An arginine on a short helix was the most distinctive residue of this site on small ribosomal subunit protein bS16, from the Microgenomates group. Its side chain offered both a charged tip for hydrogen bonding and a hydrocarbon stem for packing.

Target sequence: MLKIRLSRTGKKHAPHYRIVVTETRSKRDGKIVAQIGHWHPKEKQLVADHNVYLSWITQGAAPSPTVRKLFTSEN

Starting binder, a nanobody (VHH): QLQLVESGGGLVQAGGSLRLSCTASGSAYLMGWFRQGPGKEREFVAYITVSGGRTYYADSVKGRFTISRDNAKNTLYLQMNSLKSEDTAVYYCAALPPYDYGGLVWGKGTRVTVSS

Modelled complex:
Amino acid sequence: MLKIRLSRTGKKHAPHYRIVVTETRSKRDGKIVAQIGHWHPKEKQLVADHNVYLSWITQGAAPSPTVRKLFTSEN
Amino acid sequence: QLQLVESGGGLVQAGGSLRLSCTASGSAYLMGWFRQGPGKEREFVAYITVSGGRTYYADSVKGRFTISRDNAKNTLYLQMNSLKSEDTAVYYCAALPPYDYGGLVWGKGTRVTVSS
Repeated sequence: MLKIRLSRTGKKHAPHYRIVVTETRSKRDGKIVAQIGHWHPKEKQLVADHNVYLSWITQGAAPSPTVRKLFTSEN
Repeated sequence: QLQLVESGGGLVQAGGSLRLSCTASGSAYLMGWFRQGPGKEREFVAYITVSGGRTYYADSVKGRFTISRDNAKNTLYLQMNSLKSEDTAVYYCAALPPYDYGGLVWGKGTRVTVSS
């Protein structure tokens, strides 16, 4: 099952997230298949191609609630 | 379950125009149009966010196609102008329901044939 989720990176006081597509099998987080963007919460800046996001959804990827909210808000 | 019903497909000459419609049975987070040409994979055409009304287009259709929606009728539209033979495809309405983990819901498609 493909999912689209945030993957935390960056430093403690300046969190930064990658927006990743993962393949989930039966355990924890799955293998990262692709990275489709970045989210900078402090700047409220989404750096992603919405066409790529939608393309993964059409291939069966299920975005998490947080990811759906980011792409709706258009920071 | 969210249901999507497309209409408006048909045969049109190159350079012509056609408007597709898609009626949804309920709320969606995201609605859009995709198409699948003969022997090709399904490809993105355009989508619109239900909240905020932001639109996005594939490069191949920018300036020729316009996506819009009628909030009162819960209906999605695709206005297709300056049609080309490469626009020949089955056009699918798609929506992402508002649930936490649902994938896209697809309509049955409506056929568009552009003759030269």

Numbering ran sequentially along each chain, without an antibody scheme. All structures and effects on binding were computed estimates, not measurements.

The arginine, Arg68, initially formed hydrogen bonds to the backbone of binder Pro97, Tyr99 and Asp100. A neighbouring target helix presented His50, Tyr53, Leu54, Ile57 and Thr58 to the binder's aromatic residues and leucines.

## Variant 1

Glutamate in place of Leu96, with serine in place of Asp100, was predicted to destabilize binding. Binder Leu96 had rested against target Ile57, Pro63 and Arg68, and binder Asp100 against target Pro65. The variant could not be placed reliably, perhaps because a charge suited that largely nonpolar patch poorly. The starting design remained the current lead.

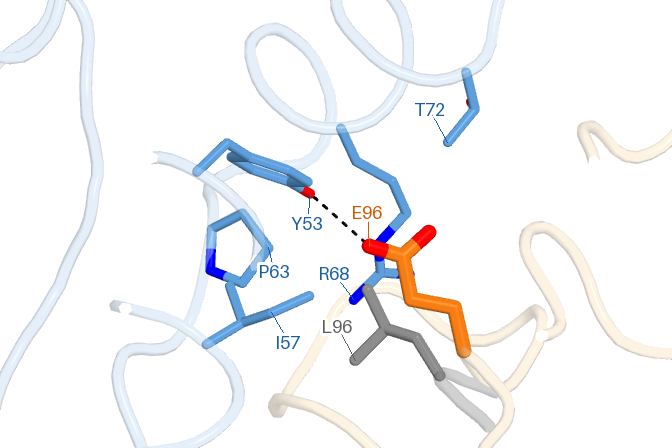
Glutamate (orange) in place of binder Leu96 (gray), with target Tyr53, Ile57, Pro63, Arg68 and Thr72 in blue. Throughout, dashed lines are the polar contacts of just the one model drawn; only those that persist from model to model count as bonds in the text.

## Variant 2

With leucine in place of Tyr29 and phenylalanine in place of Tyr47, the binder was expected to bind far better. Binder position 29 gave up hydrogen bonds to target Tyr53 and the Arg68 backbone but still lay against Arg68 and Thr72. The ring at 47 kept target Leu54 and added Thr58, while binder Tyr56 reached target Asn51.

Both mutations removed a hydroxyl, suggesting that nonpolar fit outweighed the lost bonds, although neither was tested alone. This variant became the current lead.

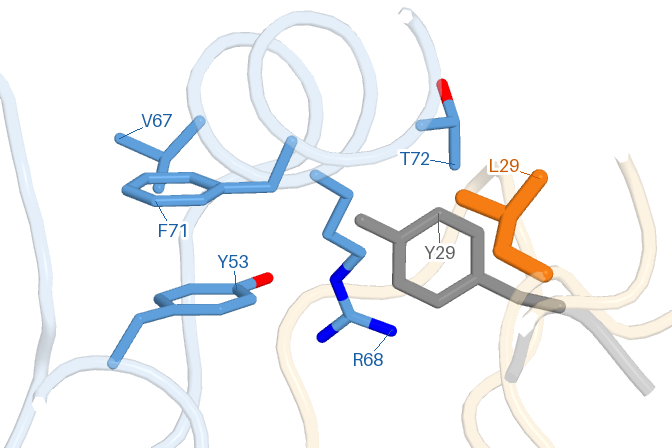
Leucine in place of binder Tyr29, with target Tyr53, Arg68 and Thr72.

## Variant 3

Asparagine in place of Arg54, with glutamate in place of Leu96, was a large predicted loss for binding. In the current lead, the arginine bonded to the backbone of target Asn75, and the leucine touched target Pro63 and Arg68. No dependable arrangement emerged for the variant. Suspicion fell on the glutamate shared with variant 1, and neither mutation was kept.

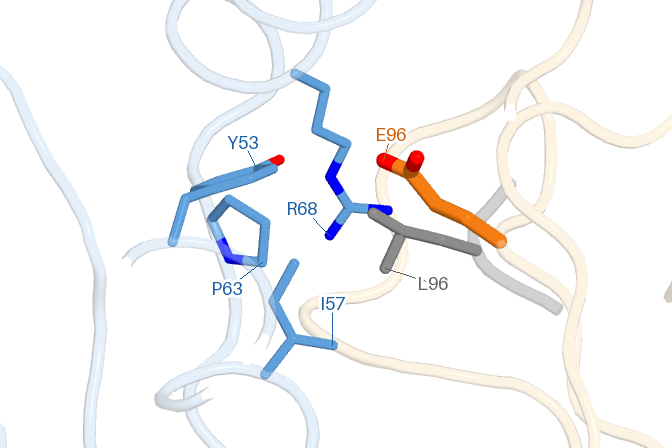
Glutamate in place of binder Leu96, overlaid on the earlier design's pose, with target Ile57, Pro63 and Arg68.

## Variant 4

Tyrosine in place of Thr49, with lysine in place of Arg54, was predicted to strengthen binding greatly. The threonine had made no consistent contact, whereas the tyrosine lay against target His50, Phe71 and Thr72 and hydrogen-bonded to His50. The arginine's bond to target Asn75 gave way to lysine packing against target Ser73, which also bonded to the backbone of binder Ser51, Gly53 and Lys54. Binder Leu29 lost contact with target Thr72.

The larger ring plausibly filled unused space while the adjacent loop settled onto the target. Both mutations were carried forward into the current lead.

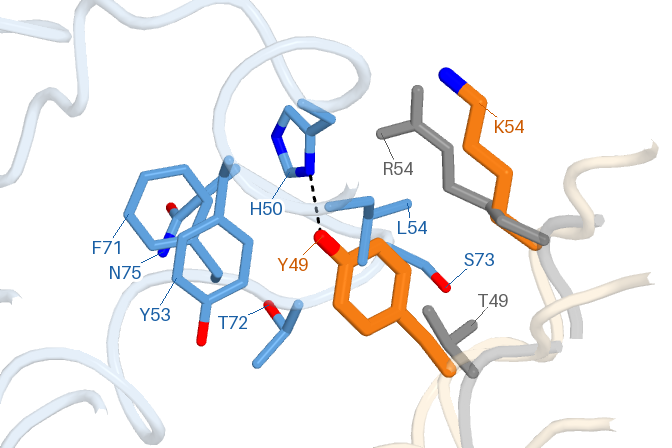
Tyrosine in place of binder Thr49 and lysine in place of Arg54, with target His50, Phe71, Thr72, Ser73 and Asn75.

## Variant 5

Isoleucine in place of Leu96, with serine in place of Pro98, was computed to be strongly destabilizing for binding. The isoleucine retained target Ile57 and Pro63 and added Arg68, and the proline had only grazed the target, so local contacts explained little. Farther away, binder Ser51, Gly53 and Lys54 lost their bonds to target Ser73. Altered branching or a looser loop may have disturbed the fit. The current lead stood.

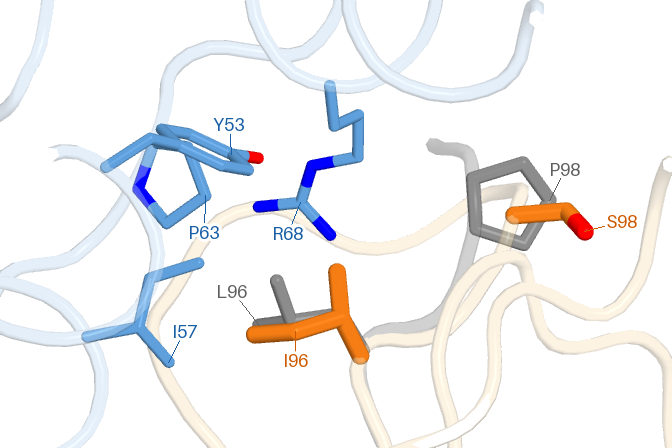
Isoleucine in place of binder Leu96 and serine in place of Pro98, with target Ile57, Pro63 and Arg68.

## Variant 6

With asparagine in place of Gly102 and alanine in place of Gly103, the binder was expected to bind far worse. The backbone bond from position 102 to target Arg68 survived, and the alanine merely brushed target Gly60, Ala61 and Ala62. However, binder Gly53 and Lys54 lost their bonds to target Ser73, and binder Tyr56 left target Asn51. The glycines, which were retained, may have allowed a backbone shape that larger residues resisted.

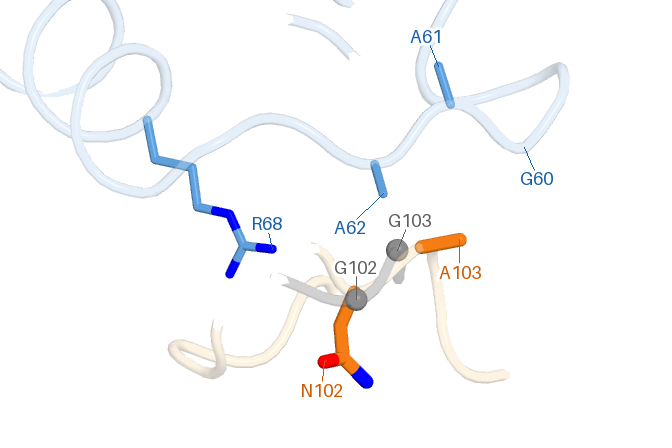
Asparagine in place of binder Gly102 and alanine in place of Gly103, with target Gly60, Ala61, Ala62 and Arg68.

## Variant 7

Glutamate in place of Leu96 and serine in place of Asp100, now made in the current lead, amounted to a large predicted loss. The leucine had covered target Ile57 and Pro63, and the aspartate's backbone had bonded to target Arg68. Again the binder found no reliable position, suggesting that the added contacts elsewhere could not compensate. The pair was discarded.

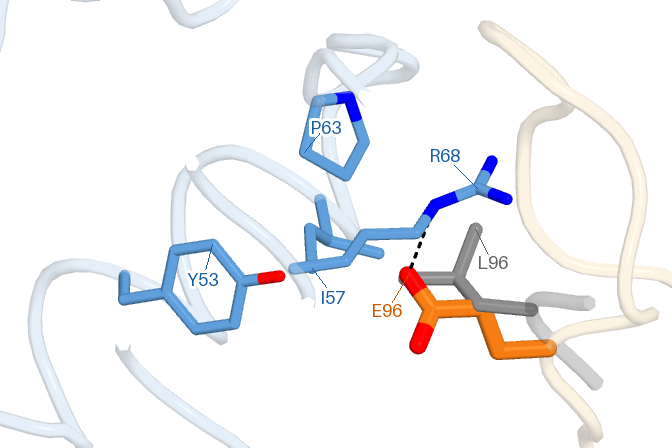
Glutamate in place of binder Leu96, with target Tyr53, Ile57, Pro63 and Arg68.

## Variant 8

Aspartate in place of Leu29, with serine in place of Leu30, was predicted to weaken binding greatly. The aspartate traded packing against target Arg68 and Lys69 for a salt bridge to Arg68, and the serine lost the leucine's contact with target Leu54. The binder shifted: its Phe44 moved from target Thr58 to Leu54, its Phe47 left target Thr58, and its Tyr49 left target Phe71. The salt bridge apparently could not repay the lost packing, and both leucines stayed.

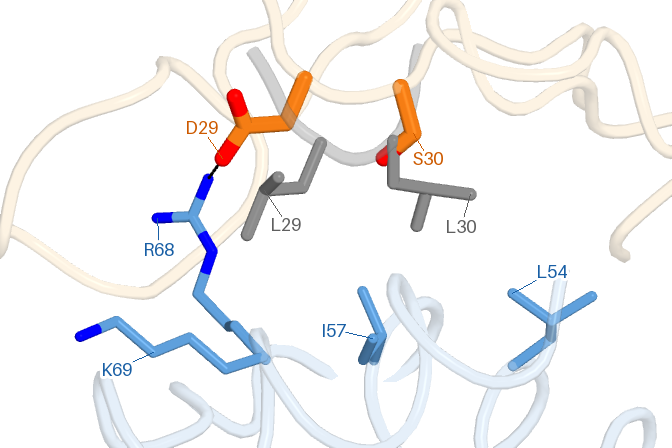
Aspartate in place of binder Leu29 and serine in place of Leu30, with target Leu54, Ile57, Arg68 and Lys69.

## Variant 9

Aspartate in place of Tyr56, with glycine in place of Tyr99, was modelled as strongly destabilizing for binding. The ring at 56 had covered target His50, Asn51 and Leu54, and the ring at 99 had leaned on target Lys69. Their replacements hardly reached the target. Binder Phe44 also left target Thr58, and binder Gly53 lost its bond to target Ser73. Lost aromatic surface was a likely cause, and neither mutation was kept.

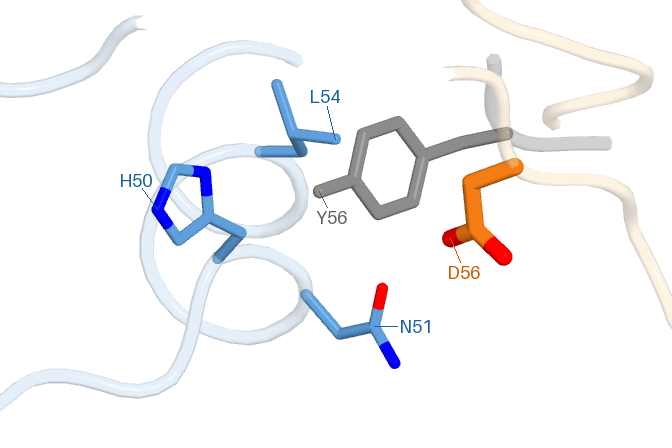
Aspartate in place of binder Tyr56, with target His50, Asn51 and Leu54.

## Variant 10

With aspartate in place of Leu96 and glutamate in place of Pro98, the binder was expected to bind far worse. No trustworthy complex emerged. Although target Arg68 offered a positive charge nearby, any attraction was probably outweighed by losing the leucine's fit against target Ile57 and Pro63, or the proline's rigidity. The current lead was unchanged.

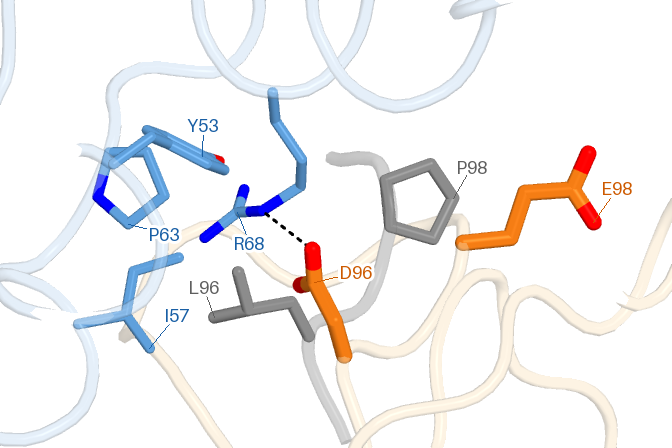
Aspartate in place of binder Leu96 and glutamate in place of Pro98, with target Ile57, Pro63 and Arg68.

## Variant 11

Glutamine in place of Ser51, with phenylalanine in place of Tyr56, made little difference to predicted binding. The glutamine preserved the backbone bond to target Ser73, and the phenylalanine still covered target His50, Asn51 and Leu54, although binder Tyr101 left target Ser64. Position 51 thus seemed to act through its backbone, and position 56 through its ring. The current lead was retained.

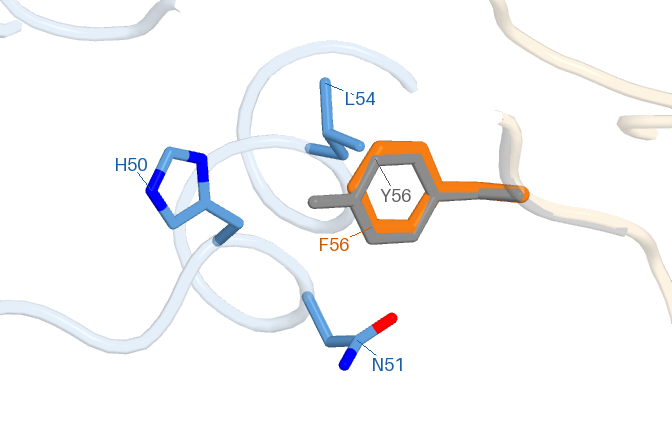
Phenylalanine in place of binder Tyr56, with target His50, Asn51 and Leu54.

## Variant 12

Isoleucine in place of both Tyr49 and Leu96 was predicted to weaken binding greatly. The tyrosine had spanned target His50, Phe71 and Thr72, and the leucine target Ile57 and Pro63. The variant's placement was too uncertain to assign contacts. Isoleucine branches next to the backbone, so it may have supplied nonpolar surface without the necessary reach or shape. Neither mutation was kept.

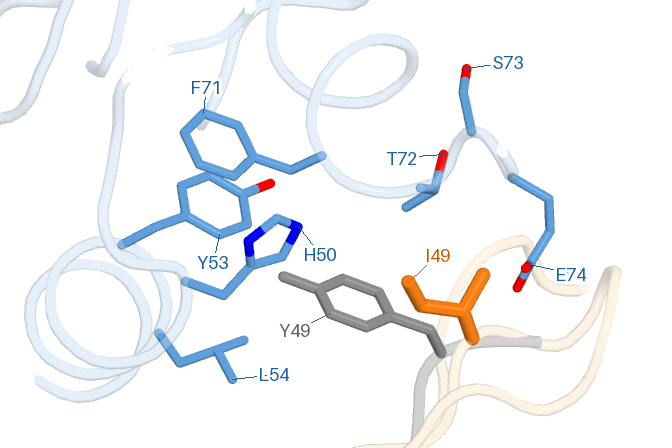
Isoleucine in place of binder Tyr49, with target His50, Phe71 and Thr72.

## Variant 13

Glutamine in place of Tyr49, with valine in place of Leu104, was computed to be strongly destabilizing for binding. The glutamine lost target His50 and only skimmed Phe71 and Thr72, while the shorter valine scarcely reached target Ile57. Binder Ser51, Gly53 and Lys54 no longer bonded to target Ser73. Both replacements probably left gaps, and the current lead stood.

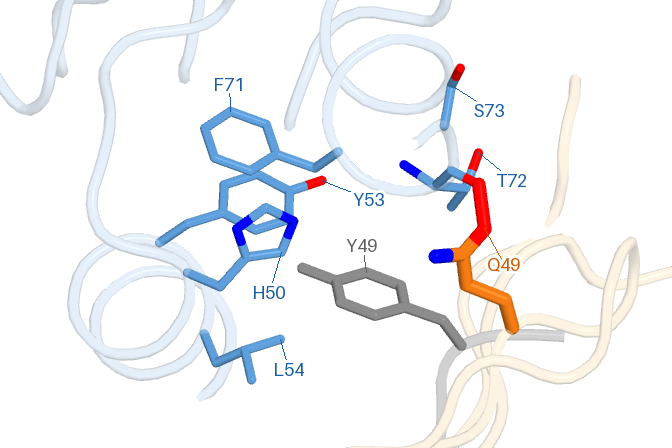
Glutamine in place of binder Tyr49, with target His50, Phe71, Thr72 and Ser73.

## Variant 14

With tryptophan in place of Asp100 and glutamine in place of Gly102, the binder was expected to bind worse. Both positions kept their backbone bonds to target Arg68, and the tryptophan added packing against it. Yet binder Phe44 and Phe47 left target Thr58, and binder Ser51 lost its bond to target Ser73. The extra bulk may have been accommodated at the expense of distant contacts. The variant was set aside.

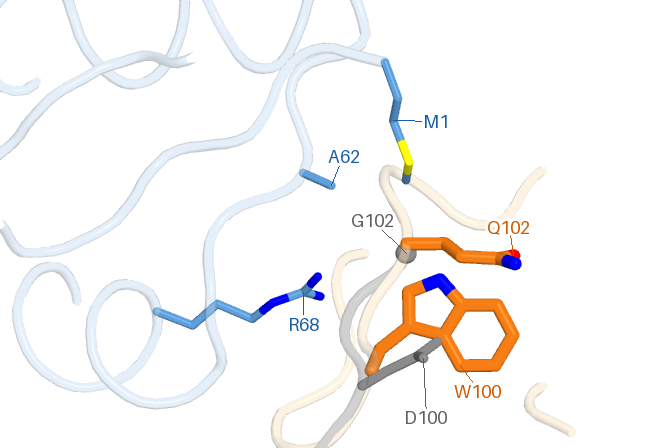
Tryptophan in place of binder Asp100 and glutamine in place of Gly102, with target Met1, Ala62 and Arg68.

## Variant 15

Histidine in place of Tyr49, with glutamate in place of Asp100, was a predicted loss for binding. The glutamate preserved the backbone bond to target Arg68. The histidine still bonded to and touched target His50 but missed Phe71 and Thr72. Binder Leu29 regained target Thr72, while binder Ser51, Gly53 and Lys54 lost their bonds to target Ser73. The smaller ring seemed to do only part of the tyrosine's job, and neither mutation was adopted.

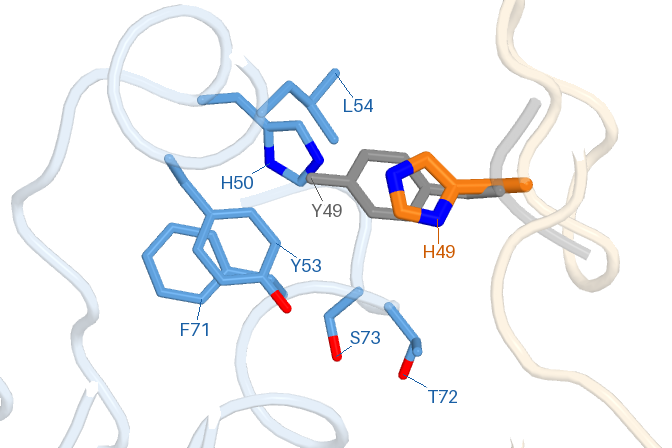
Histidine in place of binder Tyr49, with target His50, Phe71, Thr72 and Ser73.

## Variant 16

Tyrosine in place of Phe47, with aspartate in place of Pro98, was predicted to weaken binding. The tyrosine kept target Leu54 but exchanged packing on Thr58 for a hydrogen bond, while position 98 remained peripheral. Binder Leu29 regained target Thr72, but binder Phe44 left target Thr58, and binder Ser51 and Gly53 lost their bonds to target Ser73. Either the hydroxyl or the proline's replacement could have been responsible. The current lead stood.

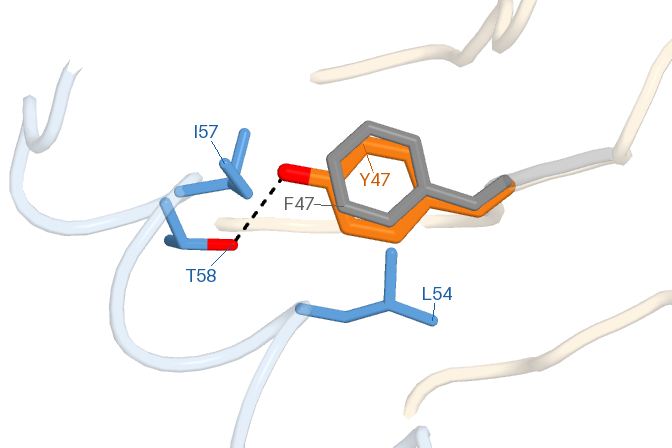
Tyrosine in place of binder Phe47, with target Leu54, Ile57 and Thr58.

## Variant 17

Lysine in place of Leu96, with asparagine in place of Pro98, was modelled as strongly destabilizing for binding. The variant could not be positioned with confidence and was dropped. Where leucine had met target Ile57 and Pro63, a positive charge seemed no more welcome than a negative one, although the proline had also changed.

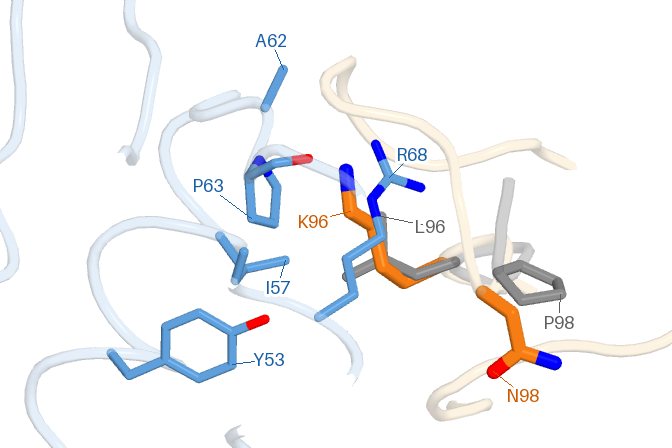
Lysine in place of binder Leu96 and asparagine in place of Pro98, overlaid on the earlier design's pose, with target Ile57, Pro63 and Arg68.

## What the predictions favored

Variant 4 ranked best overall, with predicted binding far better than the start. It carried leucine in place of Tyr29, phenylalanine in place of Tyr47, tyrosine in place of Thr49 and lysine in place of Arg54.

Final sequence: QLQLVESGGGLVQAGGSLRLSCTASGSALLMGWFRQGPGKEREFVAFIYVSGGKTYYADSVKGRFTISRDNAKNTLYLQMNSLKSEDTAVYYCAALPPYDYGGLVWGKGTRVTVSS

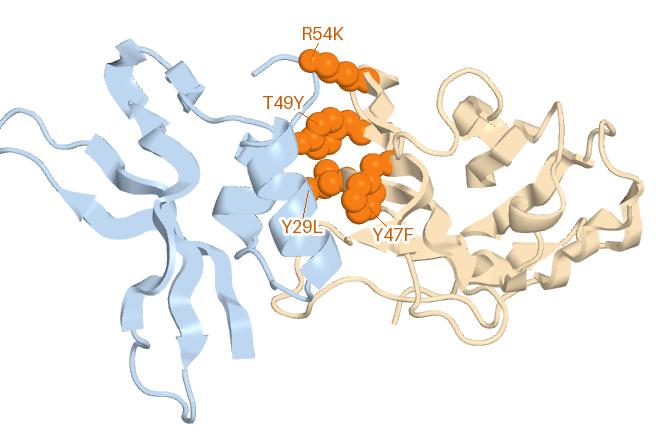
The final complex, with the target pale blue, the binder pale orange and side chains differing from the start as orange spheres.

Because mutations came in pairs, preferences at single positions remained inferences. The predictions most consistently favored leucine at binder position 96, against target Ile57 and Pro63, and tyrosine at 49, bridging target His50, Phe71 and Thr72. Along the target helix from His50 to Thr58, they favored phenylalanine at binder position 47, tyrosine or phenylalanine at 56, and leucines at 30 and 104. Leucine at 29 suited target Arg68 and Lys69.

The favored hydrogen bonds came mostly from the binder's backbone, joining positions 51, 53 and 54 to target Ser73 and positions 97, 100 and 102 to target Arg68. The predictions argued against charge or altered branching at binder position 96, smaller residues at the packing positions of the final design, and replacement of binder Pro98, Gly102 or Gly103. A new local contact was no advantage in these models when it came with broader losses across the interface.